# Designing a minibinder against an archaeal DNA polymerase beta domain protein

The target is a DNA polymerase beta domain protein region from Archaea.

Target sequence: MEIVLSTAREIDPESEVYIFGSVAEGRSLPSSDIDILIVTEKDAAEILPKLWERGVKTPFEIHVVKKNALEIYRRKTKLIKAEDYLATSKIPLAPS

Starting binder sequence: QKLSLDEQMRILDEVKEEVRELLAKVDSEEKRERIRMEKQMFHSEFLANGGSLEMAEGFLRFVRRIAQ

In silico complex, binder last:
């Protein structure tokens, strides 16, 4: 999770990263995919291969979309900002 | 003849379901991982470029070949 957020920000500092699917809904099983939405105006070809090189594979499933698709995802599923998820699950160690 | 964003999302939902069914039949973890990676790239490019049903059908043919 941290690698996804850092990589997205490295390539596009204005990108937003969300968690969705069963993890965001609190229904995840040990075998569940971890669904992540990266919202960026950069091409997916700049993002996805770099994530894969850095070991972001199964169980992660990454959707890279432009801003115009974000509202469709909001209508279809619950989105949690990745920063908020990390803060909750790790109790902020507060690198400031 | 551009599809609306809603129509594009509907087609992608159908592709997702077809891929899900295909993955259930694939025994090889290497093949499953490749199919998942290809789906992620296709999904993003489809939305970015204004995809068509023909593109989705071509993609499904492609991943079925990987599954063999």
């Amino acid at each position: 999770m941290e690698i996804v957020l850092s990589t997205a920000r490295e390539i596009d500092p204005e990108s937003e990263v969300y968690i969705f699917g069963s993890v965001a809904e609190g229904r995840s099983l040990p075998s569940s995919d971890i669904d992540i939405l990266i919202v960026t105006e950069k091409d997916a070809a700049e993002i996805l291969p770099k994530l894969w090189e850095r070991g972001v594979k199964t169980p992660f499933e990454i959707h890279v979309v432009k801003k115009n698709a974000l509202e469709i995802y909001r209508r279809k599923t619950k989105l949690i900002k990745a920063e908020d998820y990390l803060a909750t699950s790790k109790i902020p160690l507060a690198p400031s | 003849q551009k599809l609306s964003l809603d129509e594009q999302m509907r087609i992608l939902d159908e592709v997702k379901e077809e891929v899900r069914e295909l993955l259930a039949k694939v025994d090889s973890e290497e093949k499953r991982e490749r199919i998942r990676m290809e789906k992620q790239m296709f999904h993003s490019e489809f939305l970015a470029n204004g995809g068509s049903l023909e593109m989705a059908e071509g993609f499904l043919r492609f991943v079925r070949r990987i599954a063999q």

All structures and binding outcomes described here are computed predictions, not measurements.

1. What happens when D6E lengthens an acidic side chain in the binder's first helix? Result: Predicted binding stays about the same. Asp6 forms a salt bridge with target Arg75, and Glu6 keeps it while also reaching target Ile72. Either acid seems able to serve here, and the starting design is retained.

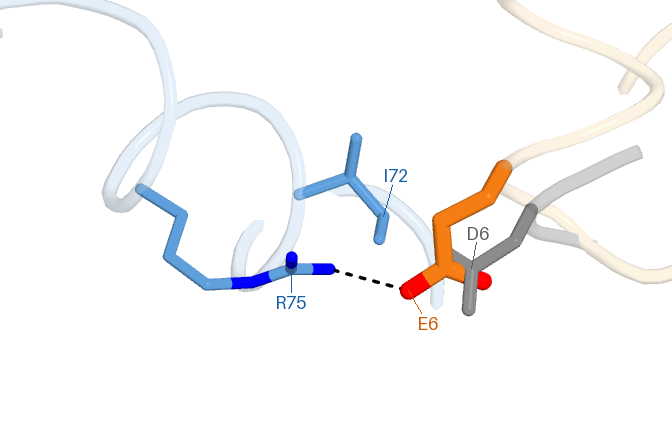
D6E beside target Ile72 and Arg75, with the old side chain in gray, the new one in orange and target residues in blue. Dashes in these pictures mark polar contacts in a single prediction; a bond that most other predictions lack is treated as absent in the text.

2. What if D13A removes a charge farther along that helix? Result: The replacement is predicted to make little difference to binding. Neither Asp13 nor Ala13 holds a steady contact with the target, which fits the outcome. Asp13 stays.

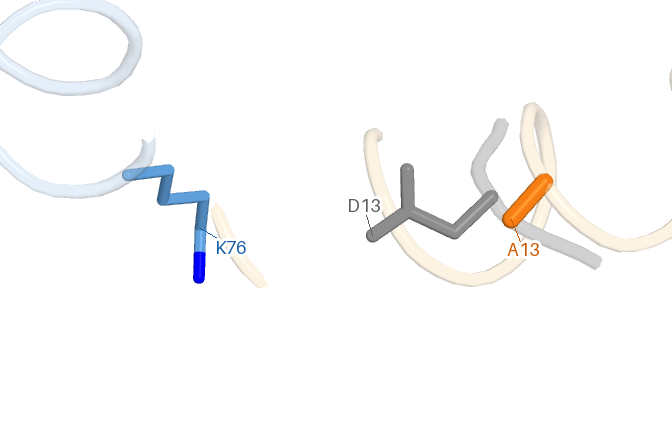
D13A, shown with target Lys76.

3. How does the second helix respond to S44G together with A48V? Result: This design is predicted to weaken binding greatly. Binder Ser44 had rested against target Val64 and hydrogen-bonded to its backbone, while binder Ala48 only grazed target Lys66. The new design cannot be placed reliably on the target. Glycine removes a side chain, and both glycine and valine tend to favor helices less than the residues they replace, so either could be responsible. Neither is kept.

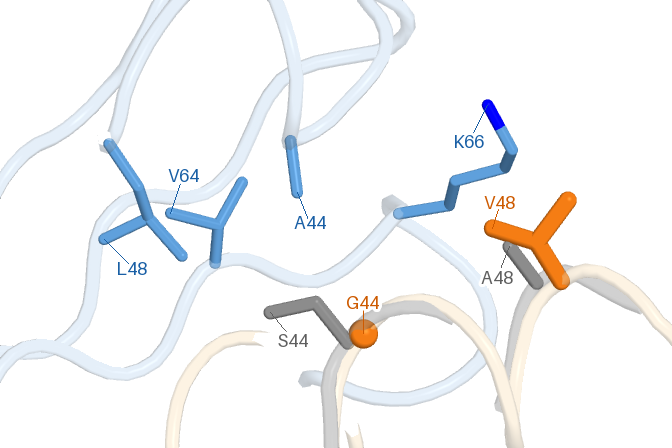
S44G and A48V laid onto the earlier design's pose, with target Ala44, Leu48, Val64 and Lys66.

4. What comes of pairing E33Q with A48F, near opposite ends of the second helix? Result: The pair is predicted to impair binding and is dropped. Binder Phe48 gains packing against target Val65 and Lys66, but Gln33 lies against target Lys57 without the hydrogen bond that Glu33 made to target Thr58. That loss may outweigh the new packing, although the two effects cannot be separated.

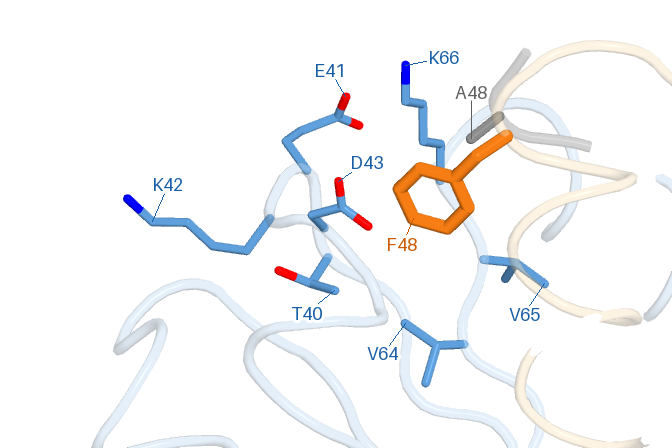
A48F among target residues including Val64, Val65 and Lys66.

5. Suppose E33K reverses a charge while Q40L adds a hydrophobic side chain in the middle of the same helix: what follows? Result: Binding is predicted to weaken, so both are set aside. Binder Lys33 loses the bond to target Thr58 and only brushes target Trp52. Binder Gln40 had touched target Glu61 and hydrogen-bonded to the backbone of target Ile62, whereas Leu40 can only pack against Ile62. Binder Met41 also loses contact with target Pro49. The missing hydrogen bonds are a plausible cause.

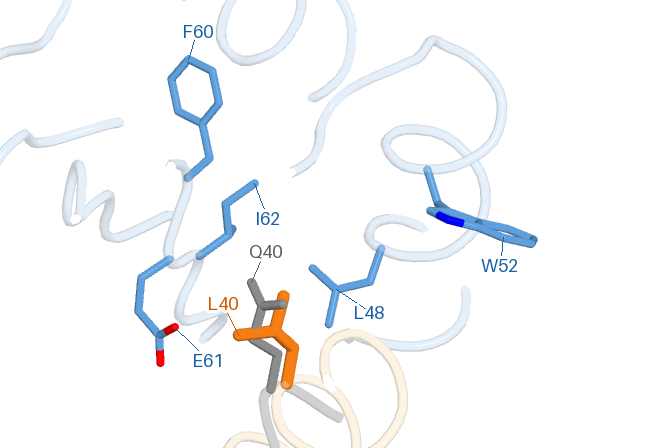
Q40L with target Leu48, Trp52, Phe60, Glu61 and Ile62.

6. What does M37R do by putting a positive charge in the second helix? Result: It is predicted to improve binding, and this becomes the best design so far. Both Met37 and Arg37 lie against target Trp52, so the contacts alone do not explain the gain. One possibility is a cation–pi interaction, the attraction between a positive group and the face of an aromatic ring.

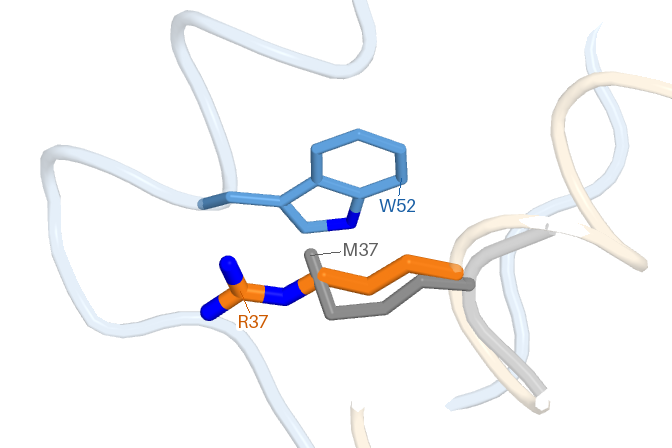
M37R beside target Trp52.

7. With Arg37 in place, does A56L in the binder's third helix matter? Result: Predicted binding is essentially unchanged. Neither alanine nor the larger leucine steadily touches the target, and Ala56 is retained.

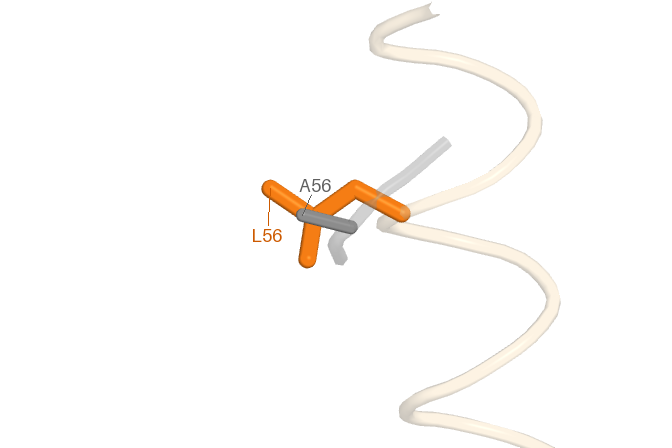
A56L, with no target residue near enough to be drawn.

8. How about R36E and S44V, both in the second helix? Result: Together they are predicted to impair binding severely, and neither is adopted. Binder Arg36 had hydrogen-bonded to target Thr58, and binder Ser44 to the backbone of target Val64. No dependable pose emerges for the new design. The reversed charge, a branched valine crowding the target's strand, or both could be the cause.

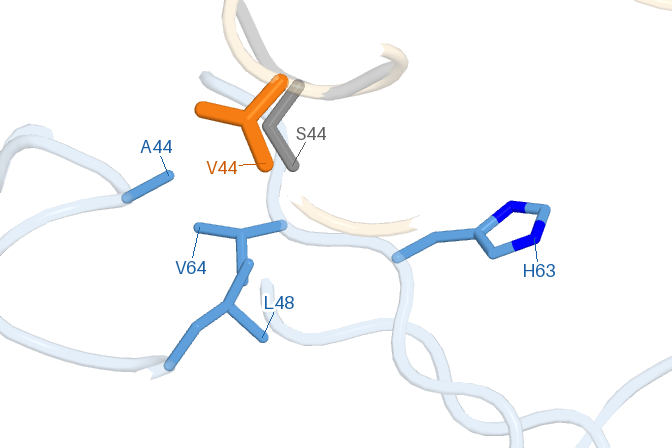
S44V laid onto the earlier design's pose, with target Ala44, Leu48, His63 and Val64.

9. What follows when H43R exchanges a ring for a long, charged side chain in the second helix? Result: This replacement is predicted to strengthen binding and joins Arg37 in the best design so far. Binder His43 packed against target His63 and hydrogen-bonded to it and to target Tyr73. Arg43 gives up Tyr73, keeps the His63 contacts, and adds a salt bridge to target Glu61 and a hydrogen bond to the backbone of target Ile62. Arginine's reach and hydrogen-bond donors probably suit this strand, which offers an acid beside an accessible backbone.

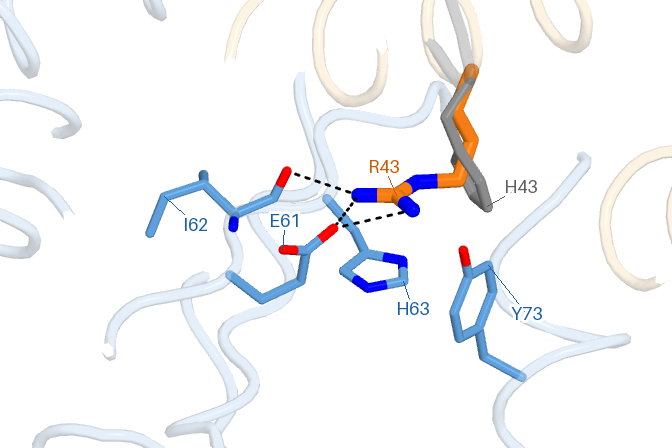
H43R with target Glu61, Ile62, His63 and Tyr73.

10. What if Q40H and S44F put rings on neighboring turns of that helix? Result: Binding is predicted to weaken sharply, and the pair is discarded. Binder Gln40 and Ser44 had bonded to the target backbone at Ile62 and Val64, respectively, and the new design has no trustworthy placement. Phenylalanine may be too large for the space serine occupied, but the histidine could also contribute.

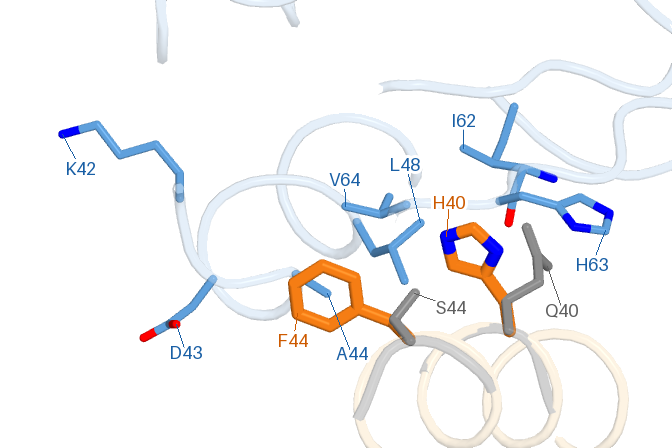
Q40H and S44F laid onto the earlier design's pose, with target residues including Leu48, Ile62, His63 and Val64.

11. How does a branched hydrophobic residue fare in the second helix, with R37I? Result: It is predicted to impair binding greatly, so Arg37 stays. Ile37 still meets target Trp52, but binder Met41 loses its contacts with target Ala44 and Pro49. Isoleucine is shorter and stiffer than arginine or methionine and may shift how the helix sits. It also lacks the charge that may attract arginine to the ring.

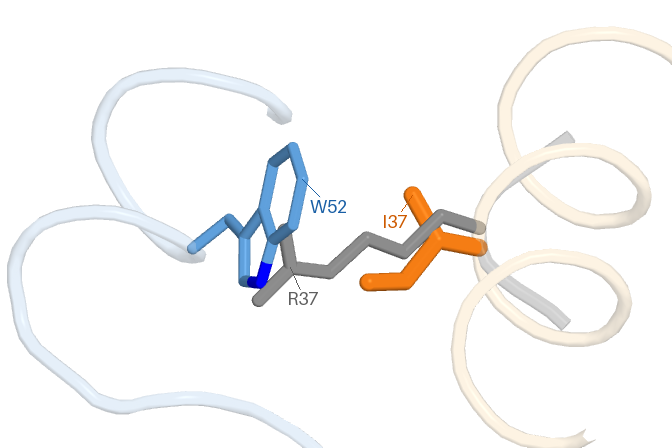
R37I beside target Trp52.

12. What is the effect of E33Y alone, early in the second helix? Result: The replacement is predicted to weaken binding and is not kept. Binder Tyr33 leans on target Lys57 and loses the hydrogen bond to target Thr58. A new salt bridge between binder Asp13 and target Lys76 apparently does not compensate. Glutamine, lysine and tyrosine at position 33 all give up both the Thr58 bond and the negative charge, suggesting that at least one of these matters.

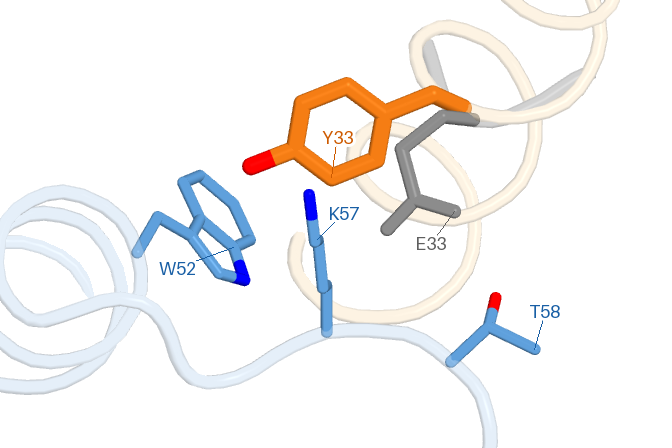
E33Y with target Trp52, Lys57 and Thr58.

13. Where does the combination of D6E and R37M lead? Result: This design is predicted to impair binding and is set aside. Binder Glu6 touches target Ile72, this time without the salt bridge to target Arg75, while binder Met37 maintains contact with target Trp52. Undoing the replacement from design 6 probably accounts for some of the decline, and the lost salt bridge may add to it.

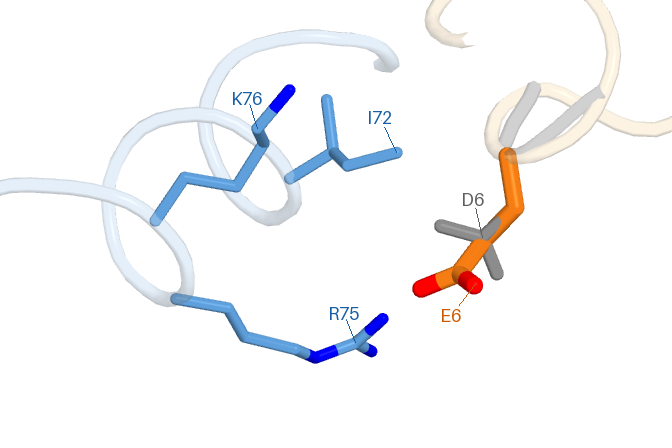
D6E with target Ile72, Arg75 and Lys76.

14. What happens with S44A in the second helix and E57R in the third? Result: Binding is predicted to improve, and both enter the best design so far. Binder Ala44 still sits against target Val64, although serine's hydrogen bond is gone. Binder position 57 has no steady target contact before or after, and binder Arg36 gains packing against target Thr58. Alanine is small and favors helices, which may suit this close approach, but the charge reversal could also help indirectly. In this combination, the serine's bond is dispensable.

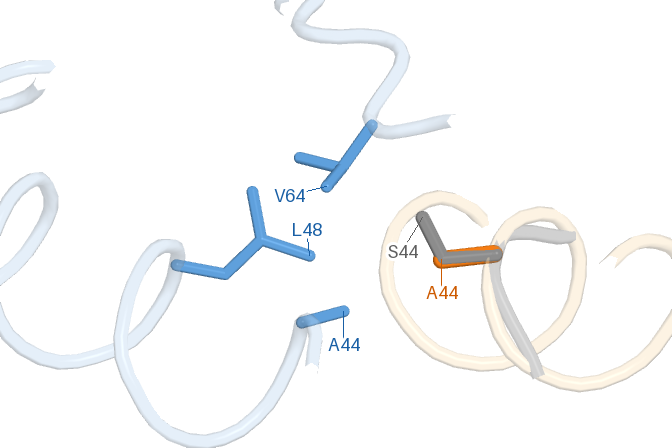
S44A with the target's Ala44, Leu48 and Val64.

15. What does E45F do at the next position along the second helix? Result: It is predicted to weaken binding, so Glu45 remains. The glutamate only skims target Ala44, and the phenylalanine finds no steady partner on the target. Binder Arg36 also loses its packing against target Thr58, which suggests an indirect cost with no new contact to repay it.

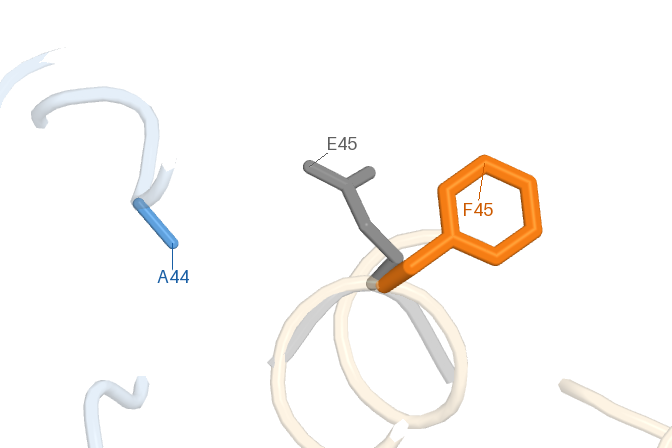
E45F beside target Ala44.

16. Do the opposite charge reversals E54R and R64E in the third helix change anything? Result: The pair is predicted to leave binding much as it was. Neither binder position engages the target steadily with either charge, and the replacements are not carried forward.

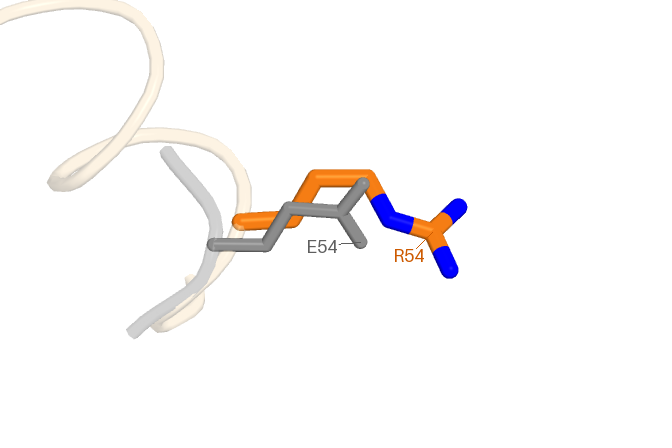
E54R, with no target residue near enough to be drawn.

17. How do M41V and R43Y act together in the second helix? Result: They are predicted to weaken binding greatly, and both are rejected. Binder Met41 spreads across target Ala44, Ala45, Leu48, Pro49 and Trp52, whereas the shorter Val41 reaches only Trp52. Binder Tyr43 still lies against target His63 but loses arginine's salt bridge and hydrogen bonds. Hydrophobic and polar contacts disappear together, so neither replacement can take the blame alone.

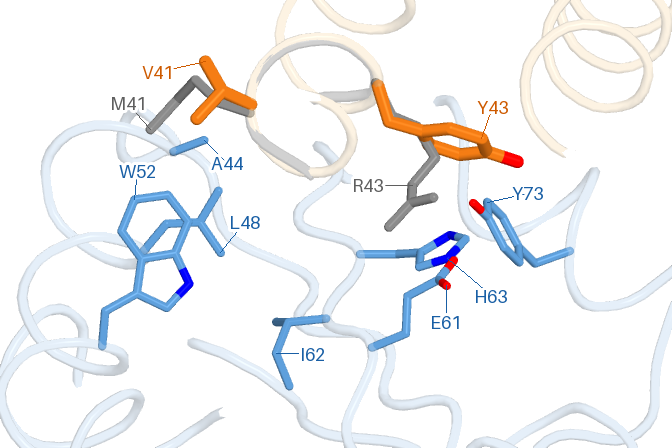
M41V and R43Y with target residues including Leu48, Trp52, Glu61 and His63.

The best design overall is design 14, which carries M37R, H43R, S44A and E57R and is predicted to bind far more strongly than the starting binder.

Final binder sequence: QKLSLDEQMRILDEVKEEVRELLAKVDSEEKRERIRREKQMFRAEFLANGGSLEMARGFLRFVRRIAQ

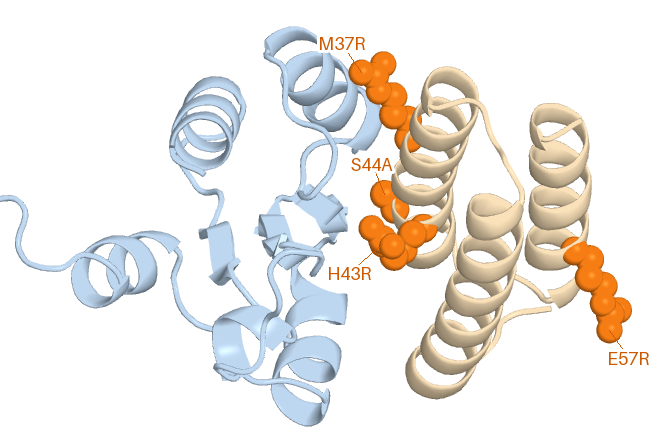
The whole final complex, with the target in pale blue, the binder in pale orange and the side chains that differ from the start as orange spheres.

What, then, does this target want from a binder? The predictions favor an interface carried mainly by the binder's second helix. Facing the target helix that holds Leu48 and Trp52, they favor long, flexible side chains: methionine at binder position 41 to cover the hydrophobic patch, and arginine at 37 against the tryptophan. Along the target strand from Glu61 to Val64, they favor positive charges and hydrogen-bond donors. Binder Lys39 and Arg43 pair with target Glu61, and binder Gln40 and Arg43 bond to the backbone of target Ile62. A small residue, alanine or serine, fits binder position 44 against target Val64.

Around this core, binder Glu33 and Arg36 hydrogen-bond to target Thr58. In the first helix, binder Asp6 pairs with target Arg75, and binder Leu5 and Met9 cover target Ile72, with Met9 also reaching target Tyr73. Binder Leu5, Met9 and Lys39 are never varied, so their roles rest on modelled contacts alone.

The predictions disfavor isoleucine at binder position 37, phenylalanine at 45 and giving up Glu33. They also warn against shortening Met41, replacing Arg36 or Gln40, placing tyrosine at 43, or putting glycine, valine or phenylalanine at 44, although that evidence comes from paired replacements. Changes confined to the third helix make little predicted difference.